Student: A histidine on one strand of the target stands out beside a helix rich in alanine and leucine. What are we working with?

Tutor: That site belongs to PtsN, a PTS IIA-like nitrogen regulatory protein from Chromatiales. All structures and binding effects here are model predictions, not experimental findings.

Student: The target sequence is: MEISDIIETKRIACNADVTSKKRVLELMSELMGHDQNDAPTSAIFDSLFERERLGSTGLGNGIAIPHGRIKQSKRPIGAFALIHDGVDFDAPDNQPVDLVFGLVVPEESTAEHLQILAQLATRLNNPVVCEQLRRCHSSSELLAVLTEAPPAQVAS

Our starting minibinder, 63 residues long, is: QNEDESYIEIDFEEDDDYYYLVFVAYKKKTGKEEESSEKYDKKITSLANVLYIFRVLKKLILQ

The predicted pose of the binder on its target:
């Protein structure tokens, strides 16, 4: 299972105008519920919100990965937003978040679902990828950067 | 009260050619244990990058 299996342009918002963590989670849940799959938007939001209450899903460097588990889907669902002005997300470095990848997984989560989180974290740890994402002007461009294999870099 | 806990473990392993992040998910209620891994080629990925990813995943899971 790859990142390209869980996200599509319908679940990507480029240049989003949201101003709070709660509005970010609402946006993510709306994007994930867009394609009329098994999971209603309200169930997705409740899952993201309850997980966020346990501690911020901000990673630092303007990145957050809100996530949760849901009963209503048999497969993972991903969404992405590039936020226009950045949002206070209680990230550990106190920087505003402008790159948000939301992920919900079936309640019976598996080690494969953790592998998807590892792939997301790996990609978003690459500053070239983050710069490319921040320069995008459309959902199609964002999807291409998110799903394209980035060149690997050996740290010196 | 007995709250049966599912648990998730992440382990770091390596061989001559690869670093591995190994994911183990256990559902105590069902008794099922599942294992998966993400493999990183040492020729194109540094130890420092893999350890950073390991730290990030620990934070995401344990929060």
């Amino acid at each position: 299972m790859e990142i390209s299996d869980i996200i599509e342009t319908k679940r990507i918002a480029c240049n989003a105008d949201v101003t709070s963590k709660k509005r970010v989670l609402e946006l993510m849940s709306e994007l994930m519920g867009h394609d009329q799959n098994d999971a209603p938007t309200s169930a997705i939001f409740d899952s993201l919100f309850e997980r966020e209450r346990l501690g911020s899903t901000g990673l630092g460097n303007g990145i957050a990965i809100p996530h949760g588990r849901i009963k209503q889907s048999k497969r993972p669902i991903g969404a992405f937003a590039l936020i226009h002005d950045g949002v206070d997300f209680d990230a550990p470095d106190n920087q505003p978040v402008d790159l948000v990848f939301g992920l919900v997984v079936p309640e019976e989560s598996t080690a494969e679902h953790l592998q998807i989180l590892a792939q997301l974290a790996t990609r978003l740890n690459n500053p070239v990828v983050c710069e490319q994402l921040r320069r995008c002007h459309s959902s199609s461009e964002l999807l291409a950067v998110l799903t394209e294999a980035p060149p690997a870099q050996v740290a010196s | 009260q007995n709250e049966d806990e599912s648990y998730i473990e992440i382990d770091f392993e390596e061989d001559d050619d690869y670093y591995y992040l190994v994911f183990v998910a256990y559902k105590k209620k069902t008794g099922k244990e599942e294992e998966s891994s993400e493999k990183y080629d040492k020729k194109i990925t540094s130890l420092a990058n893999v350890l950073y990813i390991f730290r990030v995943l620990k934070k995401l899971i344990l929060q």

How do they meet?

Tutor: The binder's three strands and helix lie against the target helix around L114 and A118, while binder L60 reaches the histidine, H67. Substitutions are always in the binder, and the partners they contact are in the target. Each step is compared with the current lead, initially the starting design.

Student: What do E34G, S36T and E38S do?

Tutor: The modelled interface deteriorates, so the starting design stays. All three lie on strand 3, where E34 grazes T110 and A111, and S36 and E38 hydrogen-bond to Q115. The variant has no reliable placement. Glycine may loosen the strand, and serine may fall short of glutamate's partners.

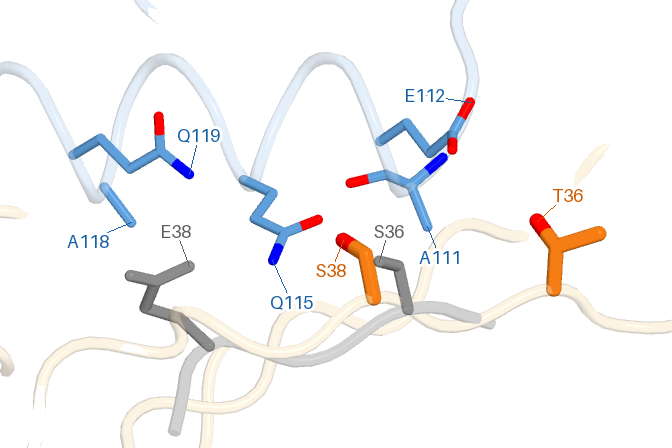
E38S and S36T are overlaid on the earlier pose near target A111, Q115 and A118, with old side chains gray, new ones orange and target residues blue. In every panel, a dashed line is a polar contact in that particular model; the text goes by what most predictions agree on, which may be fewer bonds.

Student: And E38Q with Q63Y?

Tutor: The modelled interface improves, and both carry forward. Q38 keeps A118 but gives up Q115 and Q119, while binder S36 switches its hydrogen bond to the A111 backbone. In the terminal loop, Y63 rests on R51 and L54, which glutamine only brushed. A broad ring plausibly covers them better, though neither substitution is tested alone.

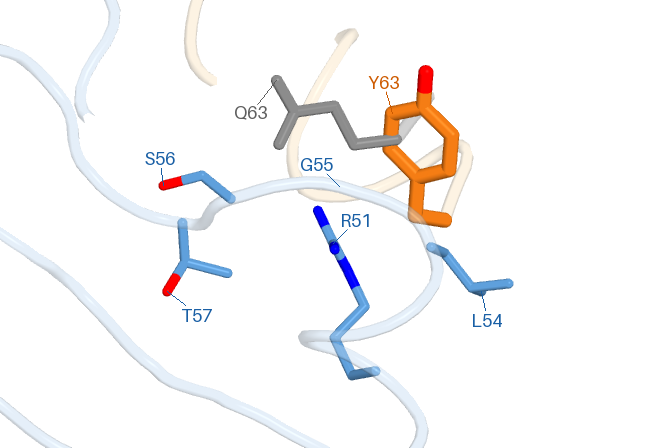
Q63Y is shown with target R51 and L54.

Student: What about F23T, S36Y and K43I?

Tutor: The modelled interface deteriorates sharply, with no dependable pose. On strand 2, F23 covers L114, Q115 and A118, a span threonine probably cannot match. Tyrosine may also crowd A111, where S36 makes its bond. Loop residue K43 has no lasting contact to lose.

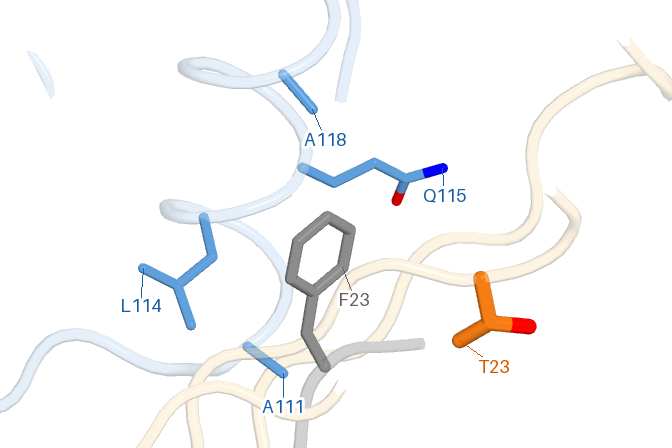
F23T is overlaid on the earlier pose beside target L114, Q115 and A118.

Student: Next come S36A, Y52K and K59R.

Tutor: These become the current lead, as the modelled interface improves. A36 replaces the hydrogen bond to A111 with nonpolar contact, a natural match between methyl groups. On the helix, K52 loses tyrosine's bond to the backbone of target L59 and skims N125. R59 extends lysine's faint contact with R51 to G58, L59 and P92, and binder L60 regains target L59.

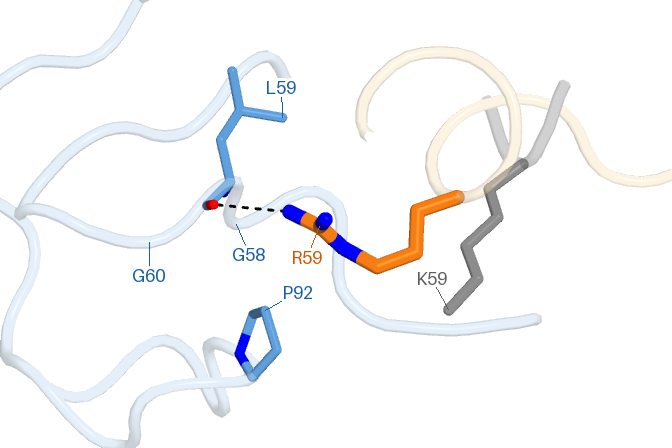
K59R appears beside target G58, L59 and P92.

Student: How do A36F and L57K fare?

Tutor: The modelled interface deteriorates greatly, and no convincing pose remains. Helix residue L57 nestles against L117, A118 and A121, where lysine would probably bury an unpaired charge. Phenylalanine may also be too bulky for alanine's place against A111.

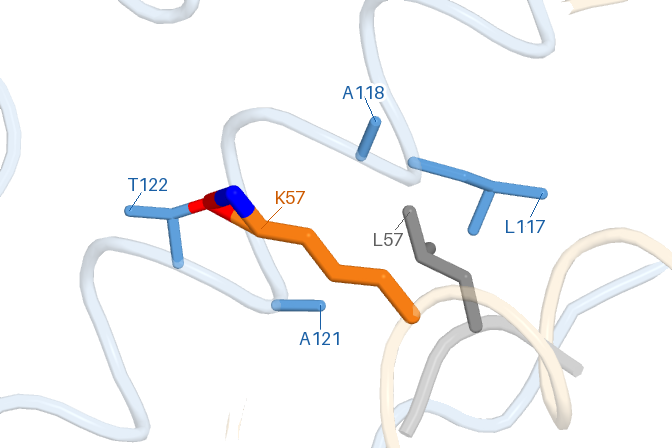
L57K is shown with target L117, A118 and A121.

Student: Suppose we make A36G, I53W and R59D.

Tutor: The modelled interface deteriorates, so the current lead holds. On the helix, W53 trades T122 for a broad patch including L59, I65 and L124. D59 forms a salt bridge with R51 and a hydrogen bond with H67, where arginine made only light contacts. But G36 loses A111, and the binder shifts, breaking its bonds from S37 to Q115 and Y40 to T122. Attractive new contacts apparently need not repay those displaced.

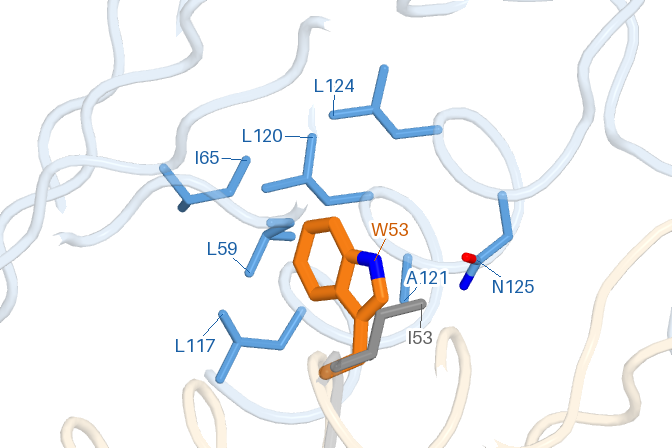
I53W is shown among target L59, I65 and L124, with the old binder overlaid on the new pose.

Student: What happens with E35P and L60P?

Tutor: Here the modelled interface deteriorates. L60 lies against T57, L59 and H67 and bonds to R51 through its backbone, whereas P60 merely grazes R51 and L54. P35, on strand 3, loses a faint contact with A111. Proline lacks a backbone NH and can distort both helices and strands, which may explain why the binder moves.

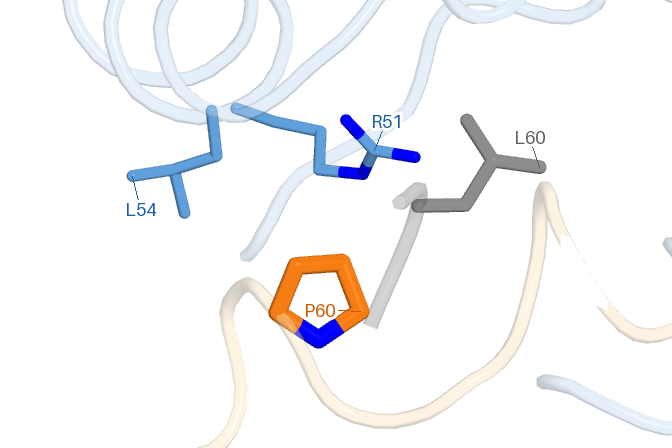
L60P appears near target R51 and L54, with the old binder overlaid on the new pose.

Student: And F23Y, E34R and K43H?

Tutor: They are dropped, because the modelled interface deteriorates. Y23 keeps phenylalanine's contacts with L114 and A118, R34 settles closer to A111, and position 43 stays detached. Yet binder A25 loses T110, A36 loses A111, and S37 loses its bond to Q115. The added bulk may unsettle the sheet's fit.

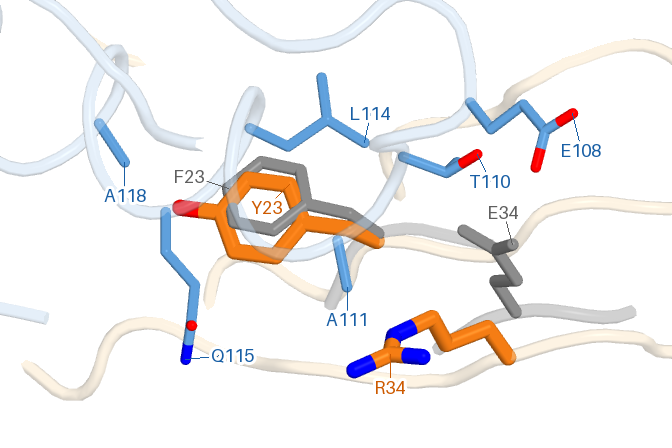
F23Y and E34R are shown with target T110, A111, L114 and A118.

Student: What follows from S37N, Q38N and L57E?

Tutor: The modelled interface deteriorates severely, leaving no trustworthy placement. The substitutions disturb the strand where S37 bonds to Q115 and Q38 meets A118, and put a charge in leucine's nonpolar seat. Both charges have now accompanied a lost pose at position 57, suggesting it needs hydrocarbon, although neither comes alone.

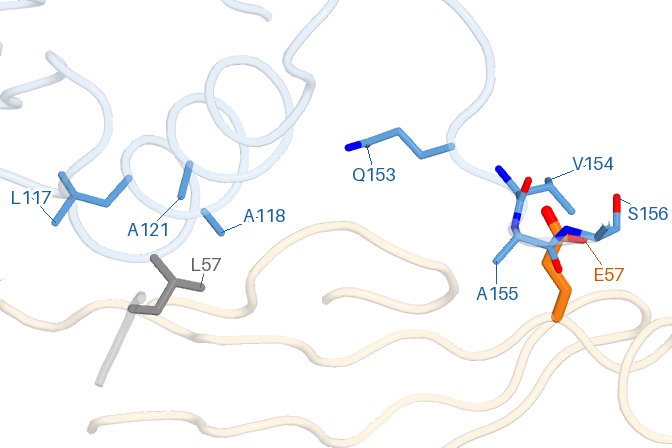
L57E is overlaid on the earlier pose beside target L117, A118 and A121.

Student: How about N49K and L62M?

Tutor: The modelled interface is essentially unchanged, and the current lead stays. On the helix, K49 keeps asparagine's light contact with N125 but leaves Q153 and V154. In the loop, M62 brushes R51 and L54, where leucine rested on R51. These peripheral contacts seem to tolerate such changes.

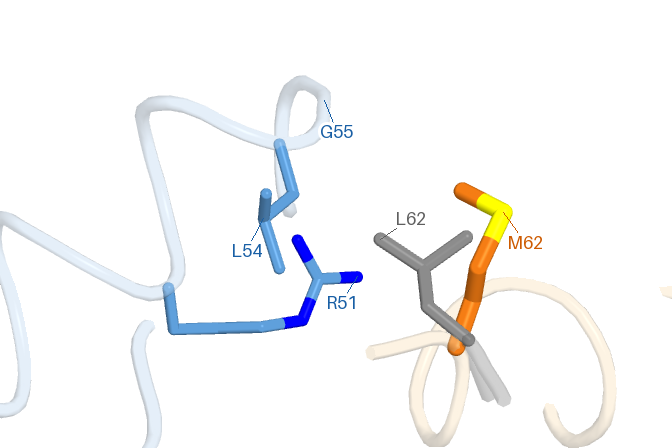
L62M is shown near target R51 and L54.

Student: Then E3K, E34Q and V56I?

Tutor: With these the modelled interface improves, and all are kept. K3, in the opening loop, is as detached as E3. Q34 adds a light contact with E108 to those with T110 and A111, and helix residue I56 meets target L59 as valine did. Removing a negative charge near E108 may help, but the contacts explain little.

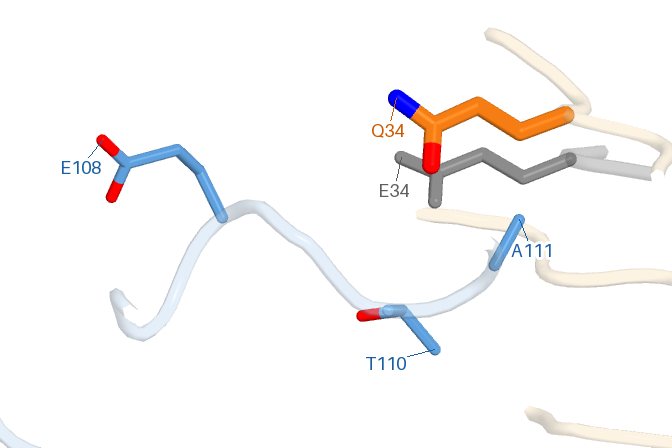
E34Q appears with target E108, T110 and A111.

Student: What do A36Y, K52N and I53Y bring?

Tutor: The modelled interface deteriorates markedly. Y36 moves from alanine's partner, A111, to Q115, while binder F23 and S37 lose their hold on Q115. The shorter N52 loses lysine's hydrogen bond to N125, though Y53 adds N125 to isoleucine's contact with T122. A ring at position 36 again looks like a poor fit.

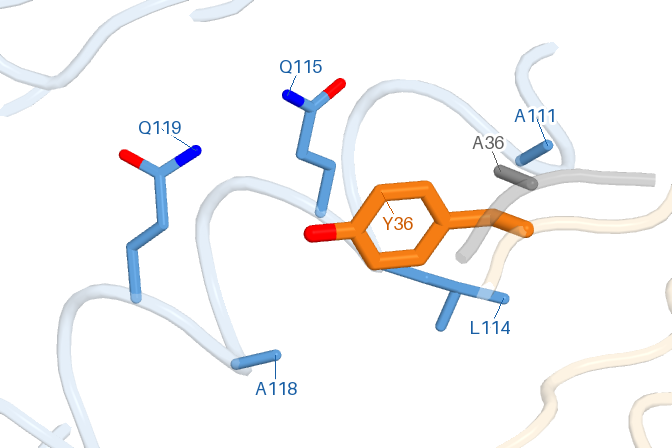
A36Y is shown beside target A111 and Q115.

Student: What about I61A with L62P?

Tutor: The modelled interface improves, giving a new current lead. In the terminal loop, A61 retains only a trace of isoleucine's contact with L114, and P62 keeps R51 but leaves L54. Meanwhile binder I10 reaches L114, Q34 bonds to the T110 backbone, and I53 gains A121. A smaller, stiffer loop may let the rest settle closer.

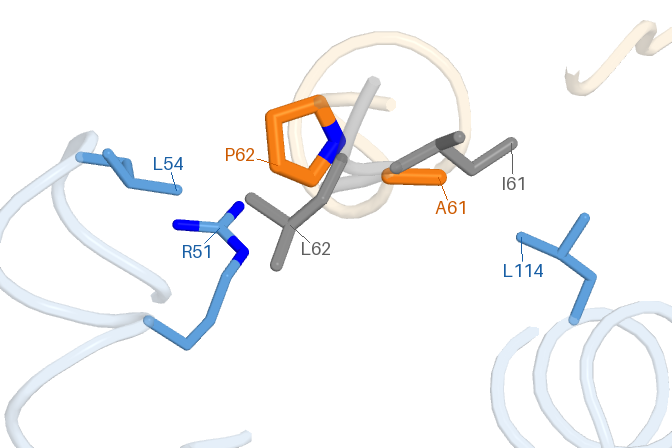
L62P and I61A appear with target R51, L54 and L114.

Student: And S37G, I44F and R59Y?

Tutor: A large deterioration of the modelled interface follows. G37 loses the backbone bond to Q115, perhaps through added flexibility. Loop residue F44 exchanges isoleucine's contact with A152 for glancing ones with T122 and V154. Y59 keeps arginine's bonds to R51 and G58 and adds one to S56, but leaves P92. The binder shifts, pulling its F23 off A118 and A25 off T110.

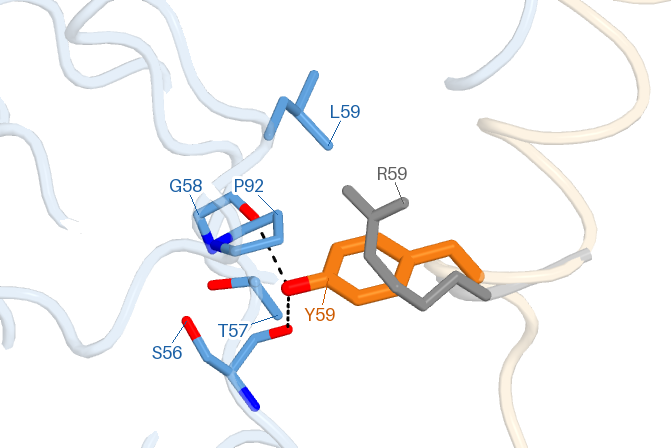
R59Y is shown among target S56, G58, L59 and P92.

Student: How do I44L and I56V compare?

Tutor: The modelled interface deteriorates steeply. In a shifted pose, L44 leaves A152 and just grazes S109, and V56 loses isoleucine's contact with target L59. Valine reached that residue in earlier leads, so its size alone is no explanation. Even conservative substitutions can accompany a rearrangement.

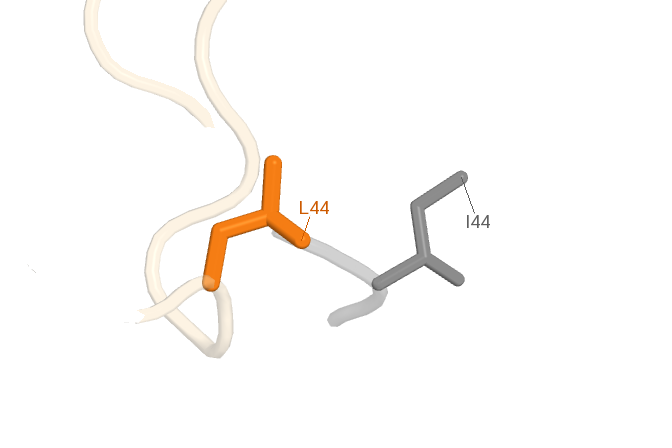
I44L is shown with the old binder overlaid on the new pose and no target residue close enough to draw.

Student: What of K39R, N49K and F54M?

Tutor: The modelled interface deteriorates substantially. On strand 3, R39 brushes Q115, which lysine did not, while K49 loses asparagine's light contacts with the target's tail. The binder moves, and its A25 and Q34 lose T110 and E108. Helix position 54 touches the target in neither form, so losing phenylalanine may disturb the binder's own core.

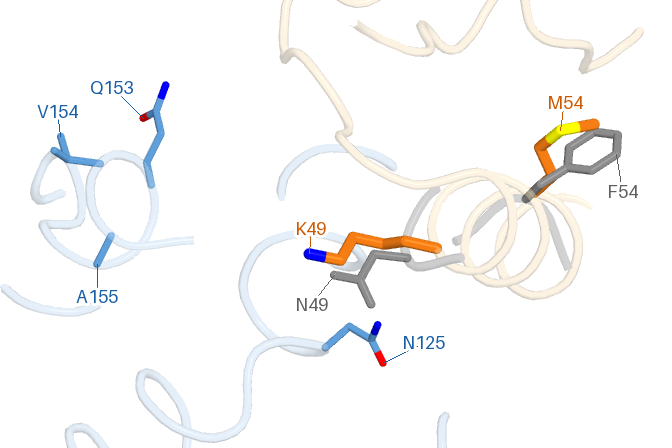
N49K and F54M are shown with target N125, Q153 and V154.

Student: Now L47K, N49R and L57V?

Tutor: All three helix substitutions carry forward, since the modelled interface improves. R49 replaces faint tail contacts with hydrogen bonds to the T122 and N125 backbones, plausibly through arginine's reach and multiple donors. V57 stays nonpolar, keeping A118 but releasing L117. Position 47 remains away from the target. Binder I56 gains N125 as K52 loses its bond there.

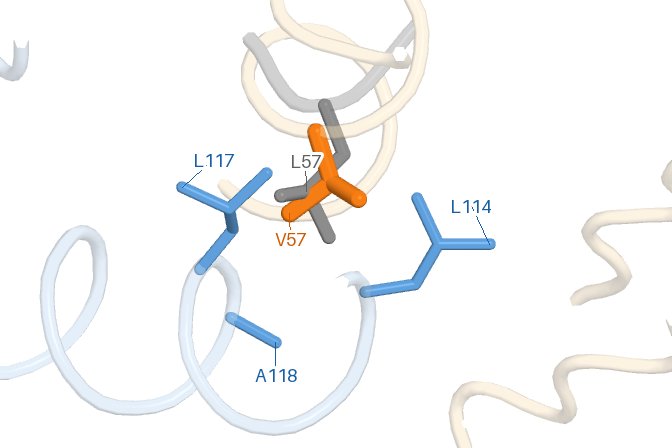
L57V appears beside target L114, L117 and A118.

Student: And D11N with E14K?

Tutor: The modelled interface deteriorates strongly. Neither strand 1 position has a lasting target contact before or after, yet the pose shifts and binder Q34 loses its bonds to E108 and T110. Altered charge could matter, but the contacts do not reveal the cause.

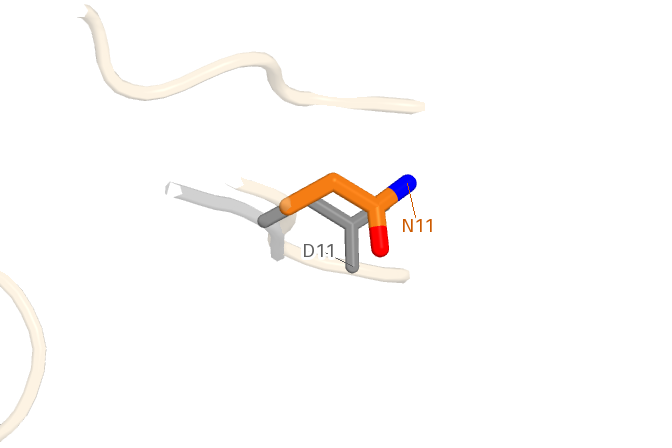
D11N is shown with no target residue close enough to draw.

Student: Which design comes out best overall?

Tutor: The lead that gained L47K, N49R and L57V. Its modelled interface is confidently placed and greatly improved over the start.

Its sequence is: QNKDESYIEIDFEEDDDYYYLVFVAYKKKTGKEQEASQKYDKKITSKARVLKIFRIVKRLAPY

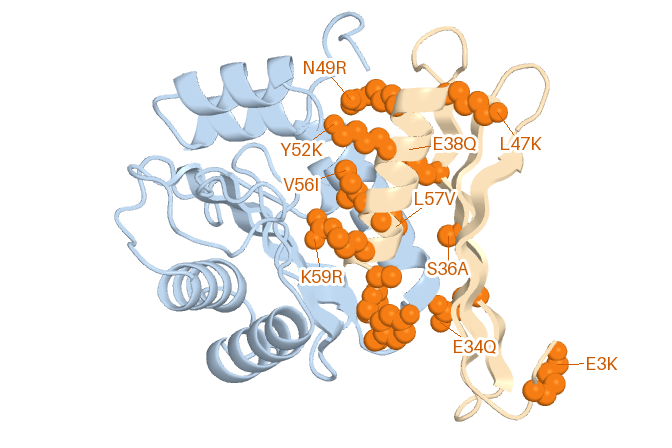
The final complex shows the target in pale blue and the binder in pale orange, with side chains that differ from the start as orange spheres.

Student: So what does this target want from a binder?

Tutor: The predictions favor nonpolar coverage of the target helix from A111 to A121. Binder F23 spans it, supported by I10, I53 and an aliphatic residue at 57, with a small alanine at 36. Nearby, binder I56 and L60 cover target L59, and L60 also meets H67.

Around that patch, they favor hydrogen bonds: binder Q34 to the backbones of E108, T110 and A111, Y40 to T122, R49 to the backbones of T122 and N125, and R59 to those of S56 and G58. A compact loop with A61 and P62 suits the helix's end.

They argue against charge at binder position 57, rings at 36, a small polar residue at 23, glycine in strand 3 and proline at 60. These are inferences from grouped substitutions. Above all, they favor keeping the binder in place, since every step that shifts the pose worsens the modelled interface, even when new contacts appear.